# Reshaping a minibinder against a CheW-like domain

The surface we are covering is a largely hydrophobic stretch of strands, loops and short helices, with charged residues at its edges. It belongs to a CheW-like domain-containing protein from Hahella, and our binder is an 83-residue helical miniprotein.

Target sequence: MNHQTAYYLVNCSGRSICLPAEDILYLASAEEVTEKQQITCIRFSGQWYPVYGFNSNWIPASGLQPEEKKVILLKAAFGNTPAMALSCHSLFKLRTASKVYPIPSCMRKLSPIEGLIRQNSDWHLFATSLTITRFFEKVLSYGASESRSVAEHPPIQRSVGLAS

Starting binder: MSKKKENEILRIALALNLNPFDKLEKMSEEELEAFLEGFKKEKTEEEKKKYFINILKKQADEAIKKYGLTKEEFDEIIKIFKN

Computed backbone of the complex, before any changes:
Amino acid sequence: MNHQTAYYLVNCSGRSICLPAEDILYLASAEEVTEKQQITCIRFSGQWYPVYGFNSNWIPASGLQPEEKKVILLKAAFGNTPAMALSCHSLFKLRTASKVYPIPSCMRKLSPIEGLIRQNSDWHLFATSLTITRFFEKVLSYGASESRSVAEHPPIQRSVGLAS
Amino acid sequence: MSKKKENEILRIALALNLNPFDKLEKMSEEELEAFLEGFKKEKTEEEKKKYFINILKKQADEAIKKYGLTKEEFDEIIKIFKN
Repeated sequence: MNHQTAYYLVNCSGRSICLPAEDILYLASAEEVTEKQQITCIRFSGQWYPVYGFNSNWIPASGLQPEEKKVILLKAAFGNTPAMALSCHSLFKLRTASKVYPIPSCMRKLSPIEGLIRQNSDWHLFATSLTITRFFEKVLSYGASESRSVAEHPPIQRSVGLAS
Repeated sequence: MSKKKENEILRIALALNLNPFDKLEKMSEEELEAFLEGFKKEKTEEEKKKYFINILKKQADEAIKKYGLTKEEFDEIIKIFKN
């Protein structure tokens, strides 16, 4: 039996990105999103996860982004638990993708993009839940360091890393 | 440089880094191969960095105008990609 990786094409703030289907644990409606203690979040399997998205300039930001009515839960590096929830406009399953073309490491330094994937005659940008999560952690943490009095302590208590 | 200024420089660098990607969906196979030629594995990491930086510099006039950058600010952005 041939193993074919299934992919989703996800639109975030007008830009499409291709993700392995296994990296998306759950698709939710924006109506399932709520705010608890000033944190936009969603519940999955008894736990709360923060919702983030790409803003109109494709920079990480907190919460649902304008006109986005869907949220996908992105798989963490370990286990089948979510790391974060990502705001998106739409997504569809790609029927078949032929191969992934890695991009150079110098182009990956400030981006979640790992490669290009070809479907028929079209190219799509390719990322994983891990690269997206690490990119959001990096950019949001960088903005949070503007508040110098906030000492970095236990990693589990993120205040809102939404400051630009 | 202040932390606030550093954050703004990072945000602009992120936006500039996406410009080469914006055109990828529309490239022919030939155009993509030419784009990737500067990144072939026969080239050193330093040669690949120089090639990418040259792509960004070719976009500099538009970026400087769009974001109101000084040359010094643009040079700080380029440093991010050199490191």

The binder's first helix runs from the target's Y142, past L110, to L125. Its second and third helices meet around the target's C106 and M107.

Every structure here is computed, so take each effect on binding as a prediction rather than a measurement. Each candidate makes one or more swaps in the baseline, our best design so far.

## K4T

As far as predicted binding goes, K4T is neutral. The lysine, near the start of helix 1, has no lasting contact with the target, so there is probably little to lose. The threonine version cannot be placed reliably, and we keep the starting design.

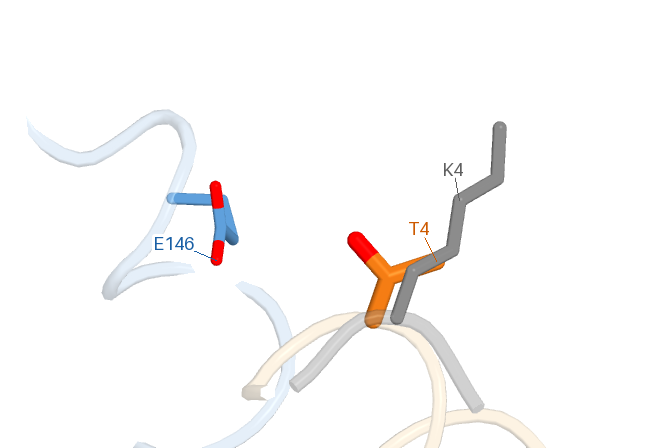
K4T near the target's E146, with the old side chain gray, the new one orange and target residues blue. In every panel, a dashed line is a polar contact in that particular model; the discussion ignores those that don't recur across predictions.

## E45I

With E45I, modelled binding holds steady. The glutamate in helix 3 hydrogen-bonds to the target's S105, which an isoleucine side chain cannot do. The new pose is uncertain, but the tie suggests this bond contributes little. E45 stays.

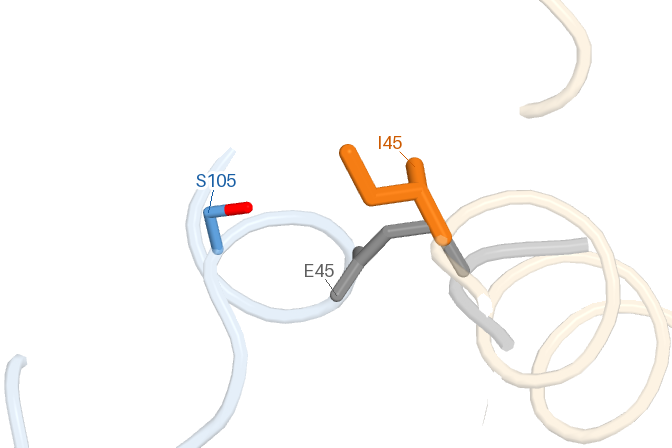
E45I beside the target's S105.

## L10F and D22S

Against the baseline, L10F with D22S likely ties on predicted binding. In helix 1, L10 rests against the target's Y142 and D22 forms a salt bridge with its R15. One swap adds bulk and the other removes a charge, but without a trustworthy pose we cannot separate their effects. Neither is kept.

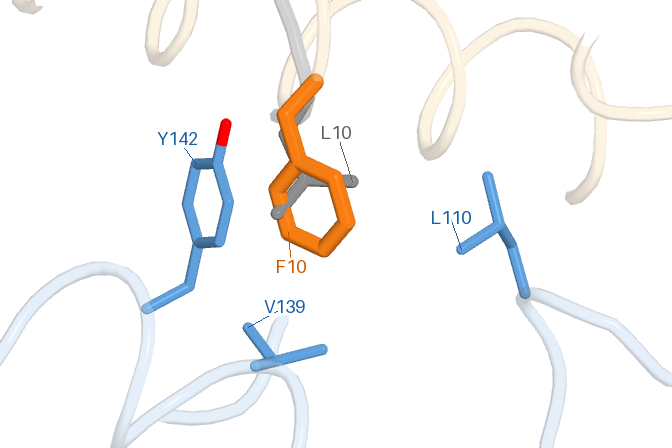
L10F with the target's L110, V139 and Y142.

## N7S

Swap in N7S and the binder is expected to bind much like the baseline. The asparagine in helix 1 only grazes the target's Y142, so shortening it plausibly costs little. The serine's contacts are unresolved, and we keep N7.

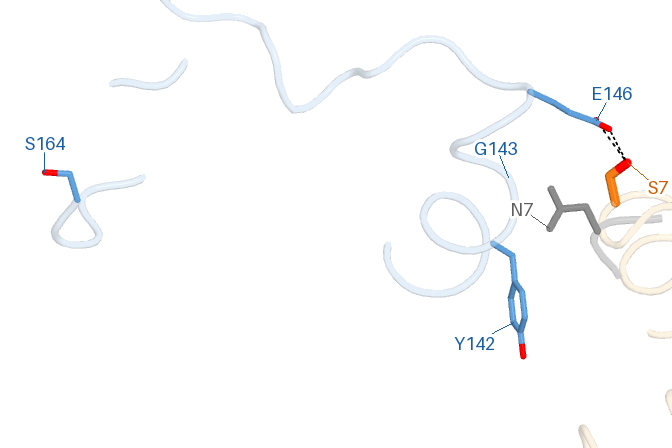
N7S with the target's Y142, G143, E146 and S164.

## F52M

For computed binding, F52M is detrimental. The phenylalanine in helix 3 lies against the target's C106 and M107. Methionine is also hydrophobic, but it is flexible and lacks a flat face. With no dependable pose, we can only infer that the ring fits better. F52 stays.

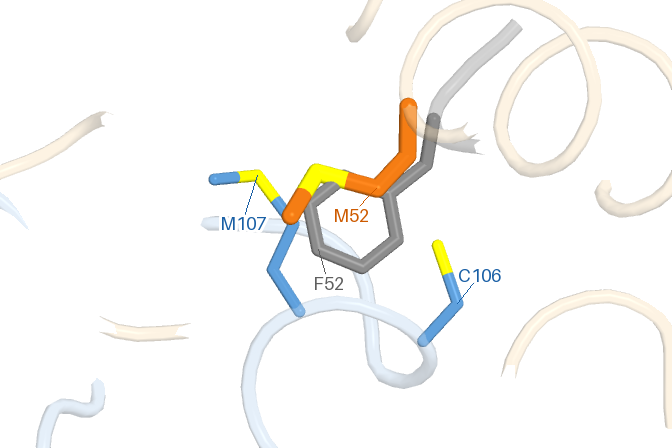
F52M beside the target's C106 and M107.

## F39D

With F39D, predicted binding deteriorates. F39, in helix 2, covers the target's P104, C106 and M107. The new arrangement is uncertain, but a short, charged aspartate seems a poor substitute on such a nonpolar patch. We discard it.

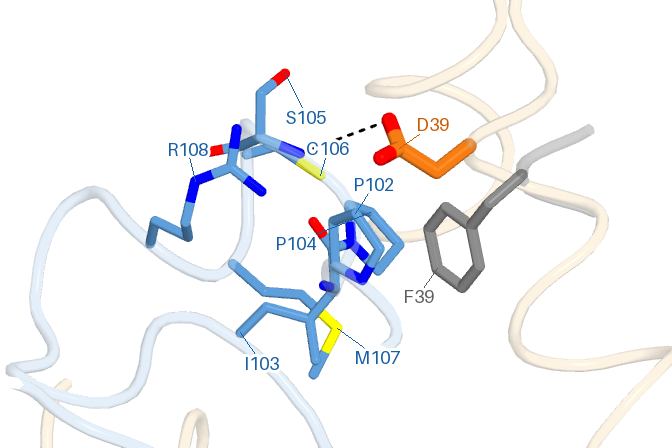
F39D along the target's stretch from P102 to R108.

## L32A and F39Y

Against the baseline, L32A with F39Y likely loses on modelled binding. In helix 2, L32 meets the target's L116 and W123, while F39 covers the patch we just saw. Alanine gives up hydrophobic reach, and tyrosine adds a hydroxyl that needs a partner. Either could be responsible, the pose is unsettled, and we drop both.

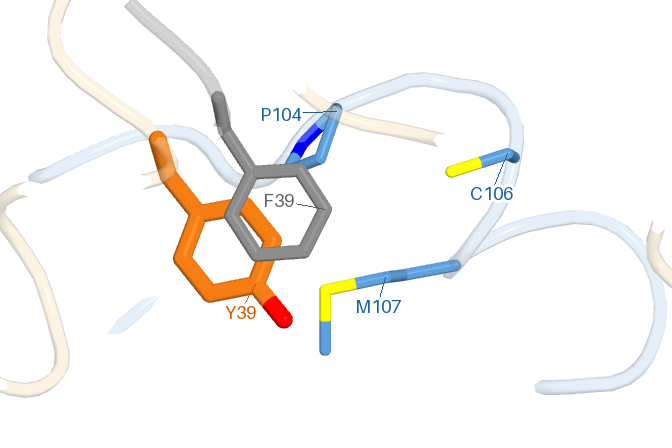
F39Y with the target's P104, C106 and M107.

## E25M

Swap in E25M and we get a far stronger predicted binder. The glutamate in helix 1 only brushes the target's S16 and W123, whereas methionine settles against its W123 and L125. A long, nonpolar side chain plausibly fills a hydrophobic spot where a charge is unwelcome. This becomes the baseline.

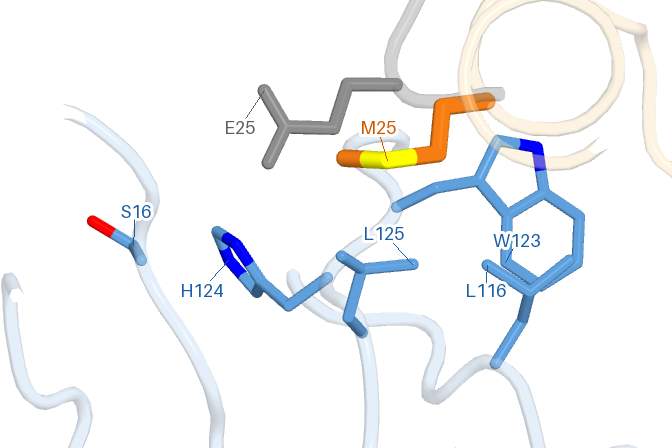
E25M with the target's S16, L116, W123, H124 and L125.

## M25G

As far as predicted binding goes, M25G is highly detrimental. Glycine has no side chain to offer the target's W123 and L125, and it tends to loosen helices. The candidate has no reliable pose, but the loss fits the idea that this spot needs filling. We keep M25.

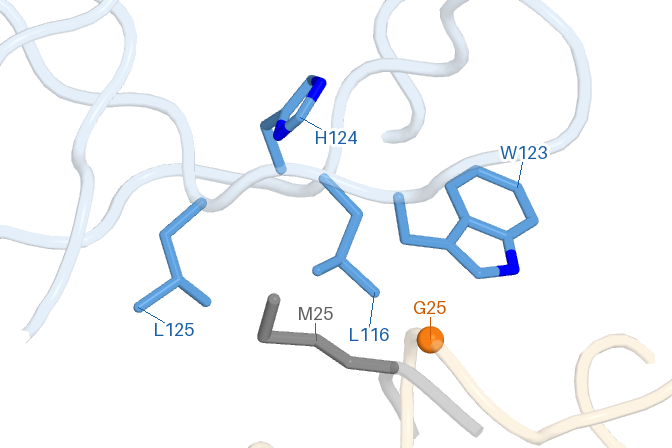
M25G laid onto the earlier design's pose, with the target's L116, W123, H124 and L125.

## F35I

With F35I, computed binding weakens. The phenylalanine in helix 2 presses against the target's M107, while isoleucine makes no consistent contact with the target. Being hydrophobic is apparently not enough here, and the ring's reach seems to matter. F35 stays.

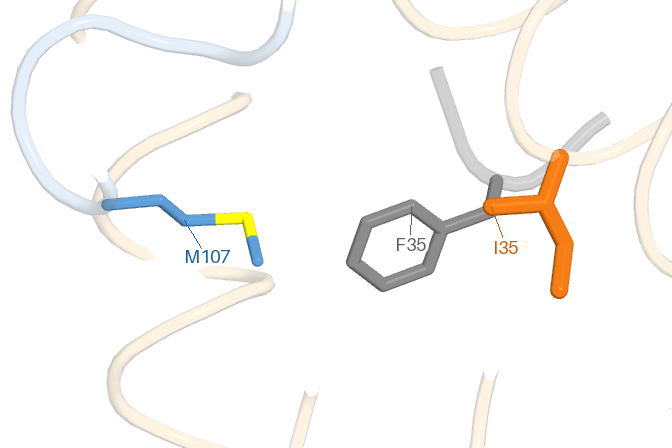
F35I beside the target's M107.

## M27W

Against the baseline, M27W likely loses on predicted binding. This residue, in the loop after helix 1, hydrogen-bonds through its backbone to the target's W123, and tryptophan keeps that bond. Elsewhere, the binder's L10 even gains contact with the target's L110. The contacts do not explain the loss, and we keep M27.

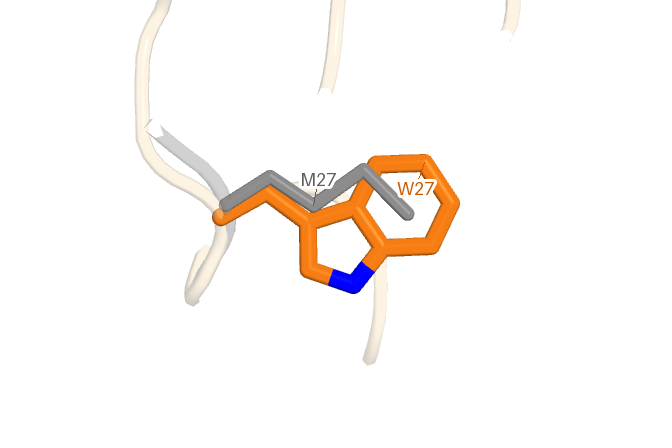
M27W, with no target residue close enough to be drawn.

## L10F

Swap in L10F on its own and the binder ends up stronger in the model. Leucine meets the target's Y142, while phenylalanine spans its L110, V139 and Y142, so broader hydrophobic contact is the likely reason. Our earlier tie with this swap included D22S and lacked M25, and either difference could matter. F10 joins the baseline.

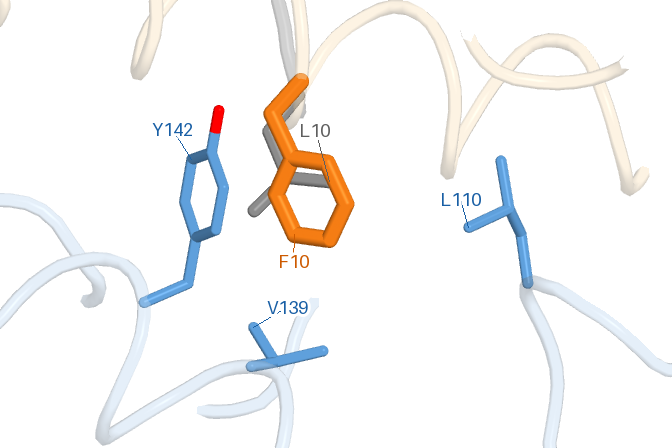
L10F with the target's L110, V139 and Y142, the old binder laid onto the new pose.

## M25K

For predicted binding, M25K is strongly detrimental. Lysine still reaches the target's L125 but loses W123, and the binder's E29 and L32 both lose contact with the target's Y101. Lysine has the length, but its charged tip probably suits this spot poorly, as glutamate's does. M25 stays.

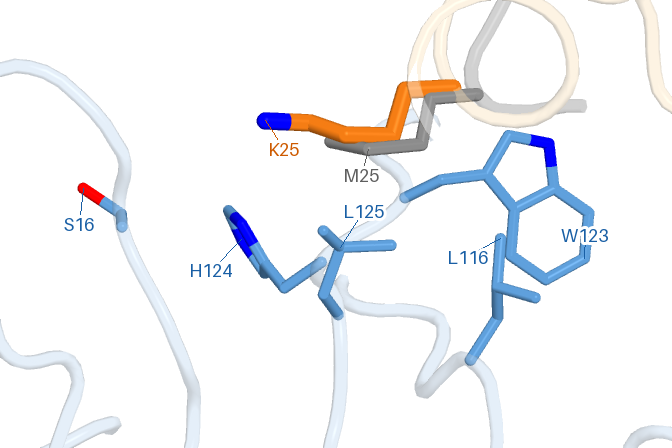
M25K with the target's S16, L116, W123, H124 and L125.

## E6K

With E6K, modelled binding holds steady. Glutamate and lysine alike only skim the target's Y142 from the start of helix 1. Reversing the charge seems to matter little this far out, so the baseline is unchanged.

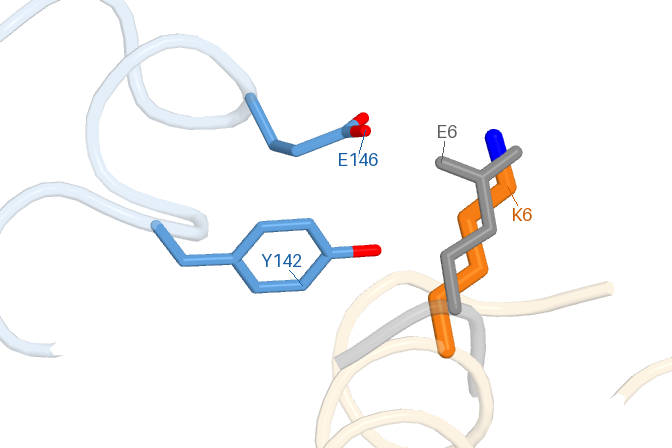
E6K near the target's Y142 and E146.

## K49Q and Y51K

Against the baseline, K49Q with Y51K likely wins on predicted binding. Both sit in helix 3. K49 grazes the target's C106, and Q49 grazes its C106 and K109, while position 51 makes no sustained contact either way. Meanwhile, the binder's K3 loses contact with the target's E146, and its N83 loses a backbone hydrogen bond to the target's K109.

These contacts do not account for the gain. Removing a positive charge near K109 might help, but we cannot credit either swap alone. Both go into the baseline.

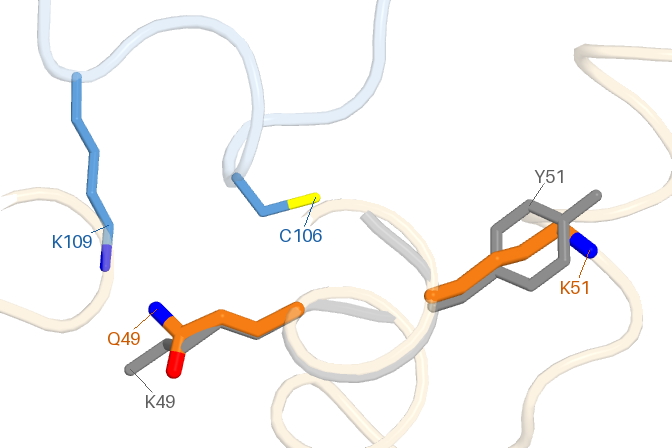
K49Q and Y51K with the target's C106 and K109.

## F52Y

Swap in F52Y and predicted binding ends up about the same. Tyrosine lies against the target's C106 and M107 just as phenylalanine does. Together with the earlier methionine result, this suggests that the ring matters and a hydroxyl is tolerated. We keep F52.

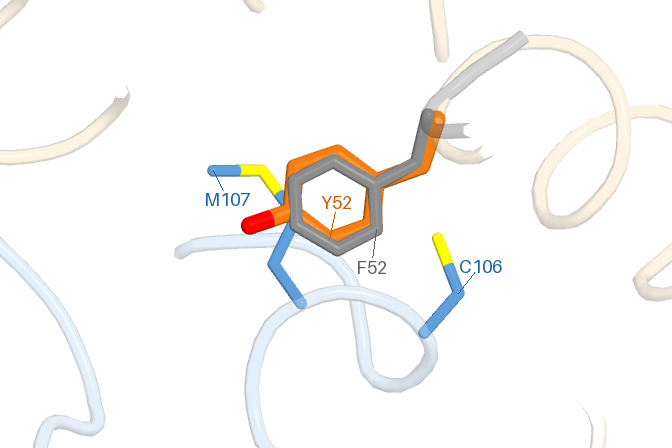
F52Y beside the target's C106 and M107.

## M25Q and K48F

As far as computed binding goes, M25Q with K48F is severely detrimental. Glutamine keeps contact with the target's W123 and L125 and adds a hydrogen bond to W123's backbone. In helix 3, F48 rests on the target's C106, which lysine only brushes. Elsewhere, however, the binder's F39 loses the target's C106 and M107, and its N7 loses Y142.

A polar residue at 25 may be costly, or the new ring may displace F39. We cannot tell which, and we keep neither swap.

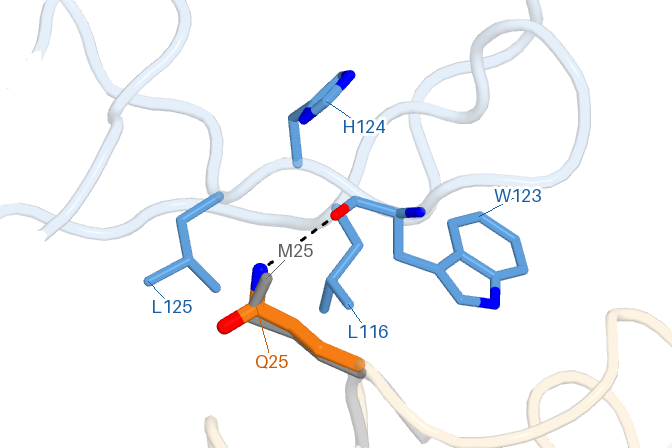
M25Q with the target's L116, W123, H124 and L125.

## What this target wants

Our best design carries L10F, E25M, K49Q and Y51K. It is predicted to bind far better than the start, with a confidently modelled interface.

Final binder: MSKKKENEIFRIALALNLNPFDKLMKMSEEELEAFLEGFKKEKTEEEKQKKFINILKKQADEAIKKYGLTKEEFDEIIKIFKN

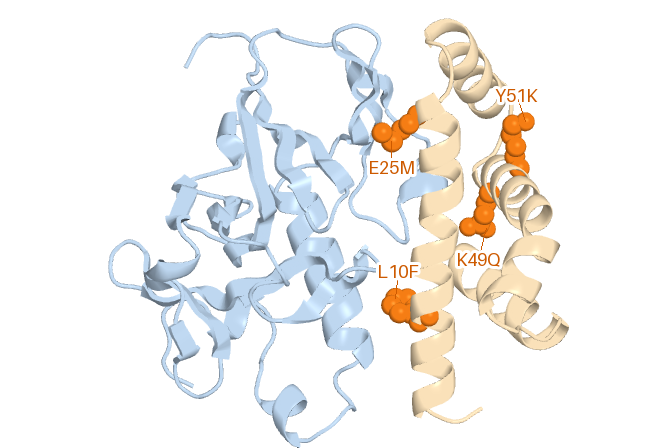
The final complex, with the target pale blue, the binder pale orange and side chains that differ from the start as orange spheres.

The predictions favor well-fitted hydrophobic side chains in three places. The clearest is binder position 25, where methionine against the target's W123 and L125 far outperforms glutamate, lysine and glycine. The binder's L24 and L32 extend that patch over the target's L116. Next, phenylalanine at binder position 10 spans the target's L110, V139 and Y142. Finally, aromatic rings at binder positions 35, 39 and 52 surround the target's M107, with tyrosine acceptable at 52.

The binder's L14, L18, F21, I80 and F81 add hydrophobic contacts, though no candidate tests them. Salt bridges join its R11, D22, E29 and E33 to the target's E146, R15, R118 and K99, respectively, but their individual worth is unknown. Binder positions 4, 6, 7 and 45 tolerate the swaps tried, and Q49 and K51 are favored as a pair.

The predictions argue against charge or glycine at binder position 25, giving up the rings at 35, 39 or 52, and tryptophan at 27. They also warn us to judge a swap across the whole interface, because a contact gained in one place can come with losses in another.